User: The target is the ribonuclease P protein component from Alphaproteobacteria: MDTLKKRSEFLAVAKGGRLGRRAFVVQGLNRDSDDASRVGYTVTKKTGNSVMRSRIKRRLRAAVAELAPEDIPQKADFVLVARDSALTLPFEKIVADLKSGLSQVLDPQTPRGRGKPRRQGSQPNRNSAGNRGKSS

The starting minibinder, 72 residues long, is: RKTFFSLLREILGENAEEEEIIAIMEEPFGDEFDKLVEEAGGYDAFSNDQLIKILEMIGDENYEEYVAELRQ

Folding the sequences together gives this model.
Amino acid sequence: MDTLKKRSEFLAVAKGGRLGRRAFVVQGLNRDSDDASRVGYTVTKKTGNSVMRSRIKRRLRAAVAELAPEDIPQKADFVLVARDSALTLPFEKIVADLKSGLSQVLDPQTPRGRGKPRRQGSQPNRNSAGNRGKSS
Amino acid sequence: RKTFFSLLREILGENAEEEEIIAIMEEPFGDEFDKLVEEAGGYDAFSNDQLIKILEMIGDENYEEYVAELRQ
Repeated sequence: MDTLKKRSEFLAVAKGGRLGRRAFVVQGLNRDSDDASRVGYTVTKKTGNSVMRSRIKRRLRAAVAELAPEDIPQKADFVLVARDSALTLPFEKIVADLKSGLSQVLDPQTPRGRGKPRRQGSQPNRNSAGNRGKSS
Repeated sequence: RKTFFSLLREILGENAEEEEIIAIMEEPFGDEFDKLVEEAGGYDAFSNDQLIKILEMIGDENYEEYVAELRQ
């Protein structure tokens, strides 16, 4: 799978679909082209020093390499934005989250960025569903 | 009221996470962006002029619309 290289490509994908996983956010954008799907990897300085960030990128690249061709949606660009836990989450979990995330991020139900300003409500949604905090 | 995060969420989508927003600026603009953050005193302390510089760095197609909102 080819890699994203240009800043404009990363911005375009960031305006597409997004889906949270434990170790990363998956961003995805369908392309209208014949080219193979591409993946970009981003790791902020907050995540770790340069050695840790390089290791995280290697772990994410290796996880993408574990995917079978049928697990990778065609004609799409993806970006994986690493979270703090990307260094420590077990590799098998990263792979599993990629398998589910790459297809799901392109699902029409997945929230998408608009790319242009509109009369969107500037009022934050006070949805506290994510505050459950309980786990068993 | 525009902040760095609210402005970038208008560009990227309301559900964009802080990691995504910071990553868009850090990957290609790291040193330049770091200086702007230091000058402001944090991600939440940018002046409108500094937000306009951030918009120039991004190069969004709606740049002039965002600038008009910042300048009133």

Where do they meet?

Advisor: The binder's second helix lies across a patch formed by target Leu11, Ala14, Val25 and Val81, while its acidic residues pair with target Lys15, Arg18, Lys45 and Arg83. All structures and outcomes here are computed, with nothing measured in a lab.

User: What does E20D/F29D do to the binder?

Advisor: Glu20 forms a salt bridge with target Arg18, hydrogen-bonds to target Gln27 and touches both valines; Phe29 rests against target Arg7. The pair is predicted to bind far worse. No reliable pose emerges, and neither mutation can be blamed separately.

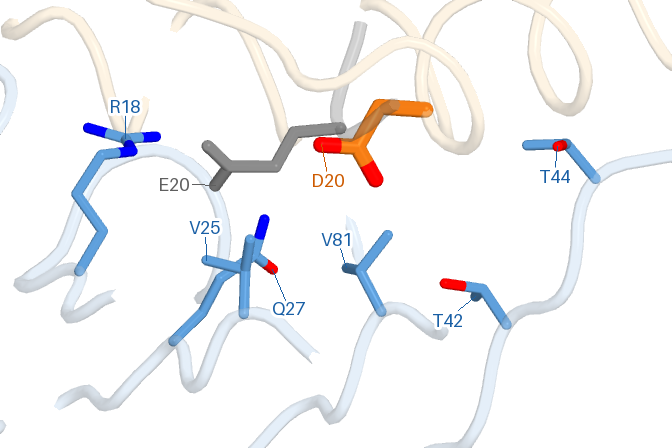
E20D, with the old side chain gray, the new one orange, and target residues including Arg18 and Gln27 blue. Throughout, dashed lines are the polar contacts of just the one model drawn; the description keeps to bonds found in a majority of the models.

User: And E27R?

Advisor: Glu27 grazes target Thr42 and Lys57. The modelled interface deteriorates with arginine. Its placement is uncertain, but this basic surface may repel another positive charge.

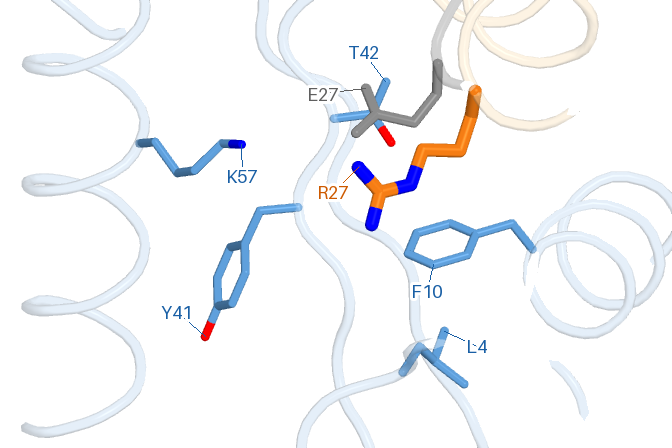
E27R near target Phe10, Thr42 and Lys57.

User: What about L12E?

Advisor: Leu12 sits against target Ala14, its backbone hydrogen-bonded to target Arg18. This mutation is predicted to diminish binding sharply. The pose becomes doubtful, perhaps because burying a carboxylate is costly.

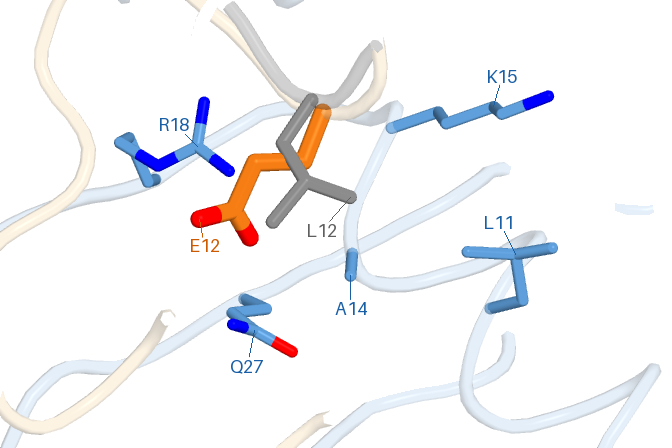
L12E beside target Leu11, Ala14 and Arg18.

User: How does N15W fare?

Advisor: Asn15, in a loop, touches and hydrogen-bonds to target Arg18. The variant is predicted to bind worse. Tryptophan meets target Arg112 instead, which probably cannot repay losing the Arg18 hydrogen bonds from binder positions 12 and 15.

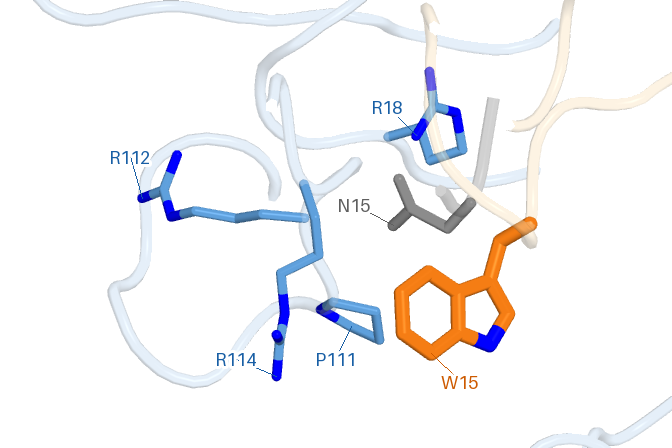
N15W with target Arg18 and Arg112.

User: Suppose the step is I11N/D34W.

Advisor: Ile11, in the first helix, brushes target Lys15 and Gly115; Asp34, in the third, pairs with target Lys45. The modelled interface deteriorates badly, leaving no dependable pose. Removing the salt bridge may matter, but neither change is isolated.

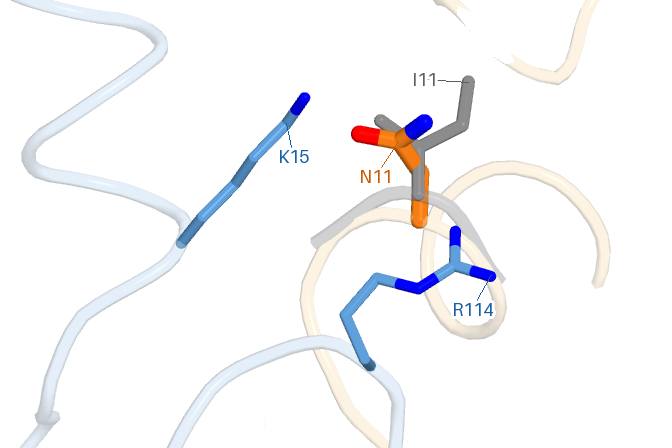
I11N near target Lys15 and Arg114.

User: What does E27Q do?

Advisor: It replaces the glutamate skimming target Thr42 and Lys57, and is predicted to boost binding. This becomes the incumbent, the best design so far and the base for further mutation. Glutamine settles against target Phe10 and Thr42, and binder Met25 gains a backbone hydrogen bond to target Arg7. A neutral amide probably tolerates partial burial better than either charge.

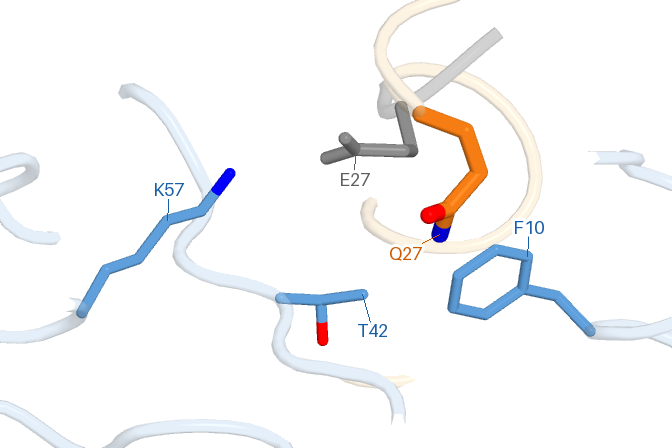
E27Q with target Phe10, Thr42 and Lys57.

User: And L12F?

Advisor: In the incumbent, Leu12 contacts target Ala14. The modelled interface improves, so phenylalanine stays. It spans target Leu11, Ala14 and Lys15, and the backbone bond to target Arg18 returns. The ring seems to fill a nonpolar space ill suited to glutamate.

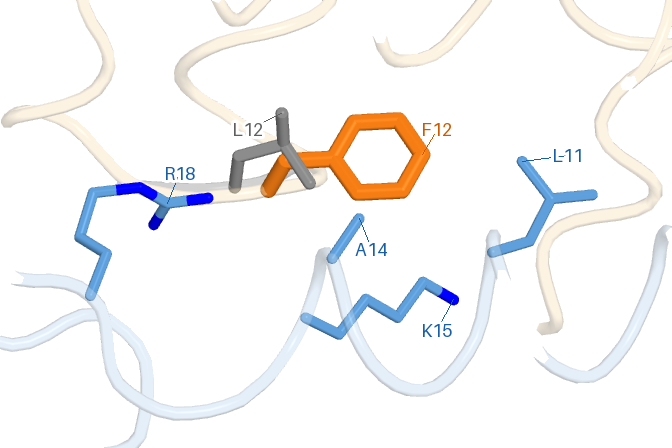
L12F among target Leu11, Ala14, Lys15 and Arg18.

User: What about E17K/E26D?

Advisor: Loop residue Glu17 pairs with target Arg83; Glu26 lies along target Thr44 and Lys45, hydrogen-bonding to the latter's backbone. This step is predicted to diminish binding greatly. Lysine finds no stable partner, and aspartate keeps only Thr44. Reversed charge, shorter reach or both could be responsible.

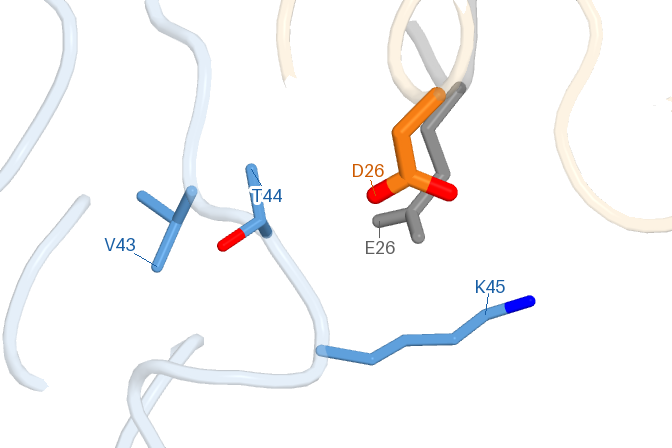
E26D beside target Thr44 and Lys45.

User: How does P28V compare?

Advisor: Pro28 touches target Arg7 and Leu11, with a backbone hydrogen bond to Arg7. The variant is predicted to bind worse. Valine keeps those same contacts, so they offer no explanation.

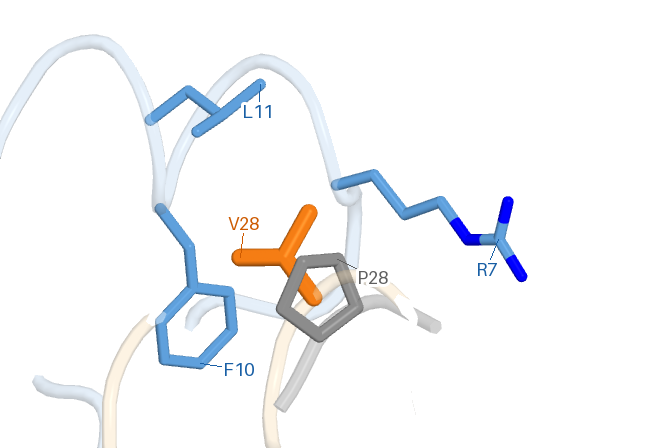
P28V with target Arg7, Phe10 and Leu11.

User: And A16G/F29W?

Advisor: Loop residue Ala16 rests on target Arg18, and Phe29 on target Arg7 and Leu11. The modelled interface deteriorates severely. Tryptophan reaches target Lys5, Lys6, Arg7 and Phe10, but the binder shifts, glycine nearly loses Arg18, and binder Glu17 leaves target Arg83. Added bulk or a looser loop might cause this.

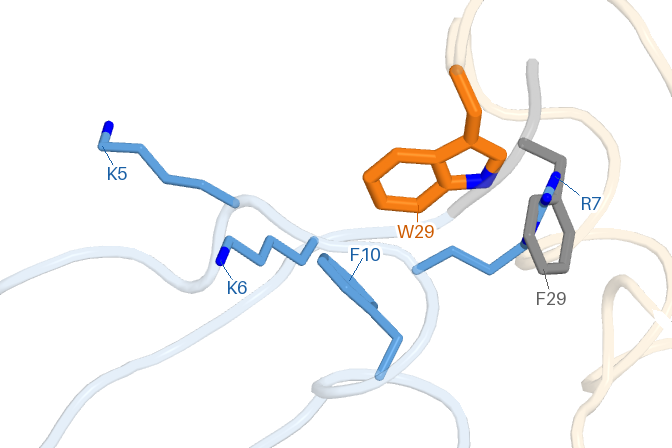
F29W near target Lys5, Lys6, Arg7 and Phe10.

User: What happens with I24T?

Advisor: Ile24 leans on target Ala14. Threonine is predicted to diminish binding. It only skims target Leu11, Ala14 and Gln27, apparently giving up hydrophobic contact without gaining a hydrogen bond in this pose.

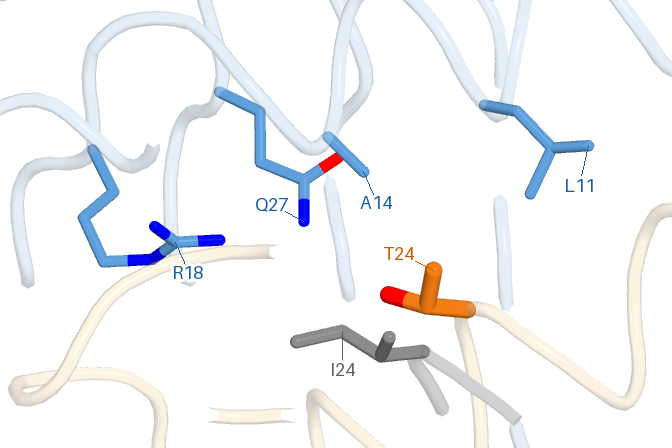
I24T near target Leu11, Ala14 and Gln27.

User: And Q27N?

Advisor: Binder Gln27 lies against target Phe10 and Thr42. With asparagine, the design is predicted to bind far worse. Both contacts persist and a hydrogen bond to Thr42 appears, so the contacts don't account for the drop.

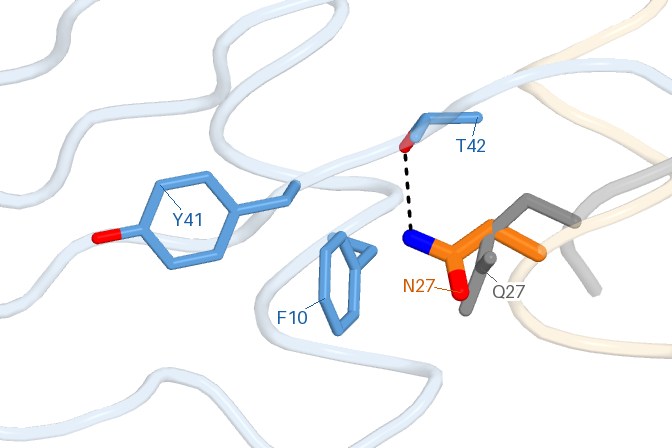
Q27N with target Phe10, Tyr41 and Thr42.

User: What about I24T/P28V?

Advisor: Ile24 touches target Ala14, and Pro28 target Arg7 and Leu11. Though each mutation loses alone, together they are predicted to boost binding, giving a new incumbent. The binder shifts: Thr24 hydrogen-bonds to target Gln27, and Val28 adds target Phe10 to its contacts. The pair probably permits a seating that neither reaches separately.

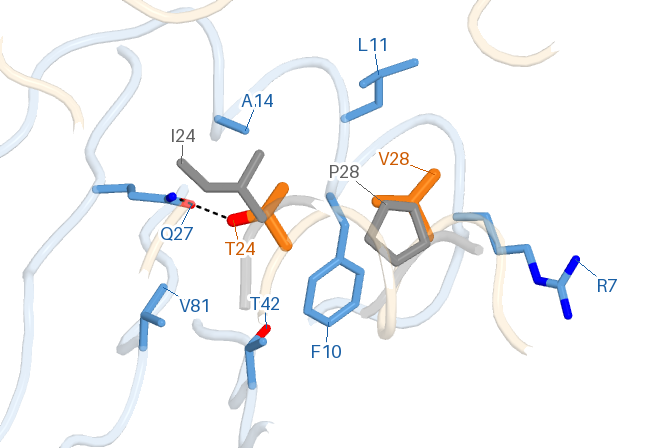
I24T/P28V with target Arg7, Phe10, Leu11 and Gln27.

User: How does E20K fare?

Advisor: Glu20 engages target Arg18, Val25, Gln27 and Val81. Lysine is predicted to diminish binding drastically. No trustworthy pose remains, plausibly because attraction to Arg18 turns into repulsion.

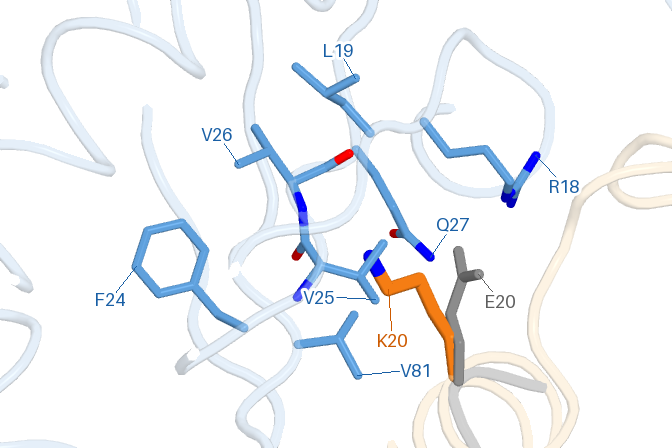
E20K among target Arg18, Val25, Gln27 and Val81.

User: And E20Y?

Advisor: This replaces the same glutamate, with the same partners. The modelled interface deteriorates steeply, and the placement is again unreliable. A bulky neutral ring apparently cannot substitute for the carboxylate.

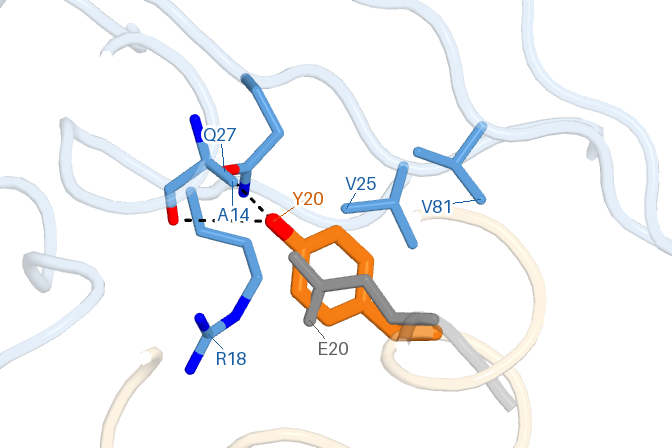
E20Y beside target Arg18, Val25 and Gln27.

User: What does E14P do?

Advisor: Glu14, in the loop after the first helix, has no lasting target contact. The proline variant is predicted to bind better and becomes the incumbent. Pro14 meets target Pro111, and its ring may also stiffen the loop.

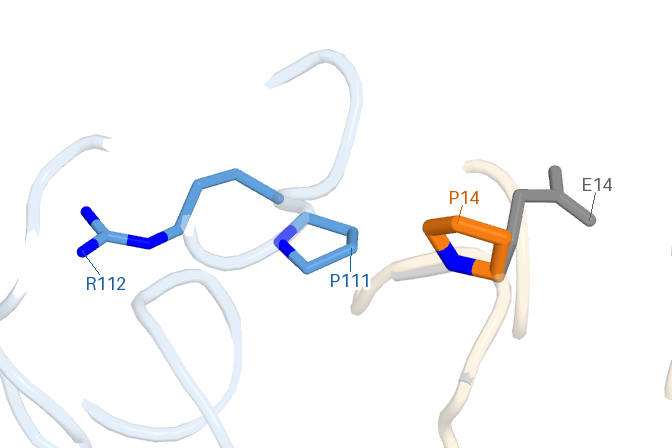
E14P near target Pro111 and Arg112.

User: Which design is best overall?

Advisor: The one carrying L12F/E14P/I24T/E27Q/P28V, predicted to bind far better than the start, with a confidently modelled interface: RKTFFSLLREIFGPNAEEEEIIATMEQVFGDEFDKLVEEAGGYDAFSNDQLIKILEMIGDENYEEYVAELRQ

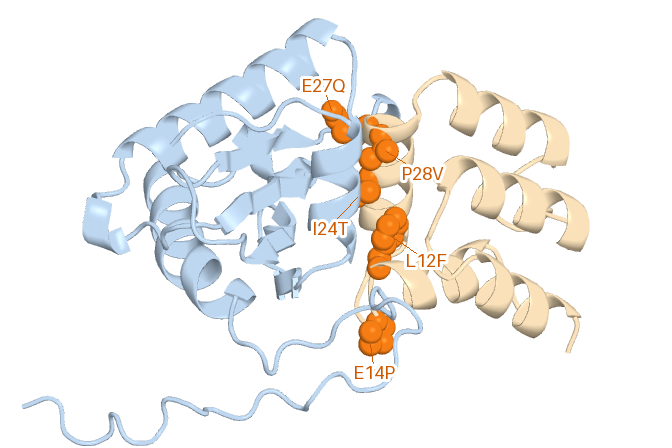
The final complex, with the target pale blue, the binder pale orange and the mutated side chains as orange spheres.

User: What does this target want from a binder?

Advisor: The predictions favor acidic side chains around a largely uncharged core. Binder Glu20 appears central, engaging target Arg18 and Gln27. Binder Glu17, Asp34 and Asp60 pair with target Arg83, Lys45 and Lys15 respectively; binder Glu26 holds target Thr44 and Lys45; and binder Glu10, Glu65 and Glu69 surround target Arg114.

Elsewhere on the binder they favor phenylalanine at 12, proline at 14, glutamine at 27, and threonine at 24 with valine at 28, but only together. They disfavor replacing Glu20, an acid at 12, tryptophan at 15, and a charge or shorter amide at 27.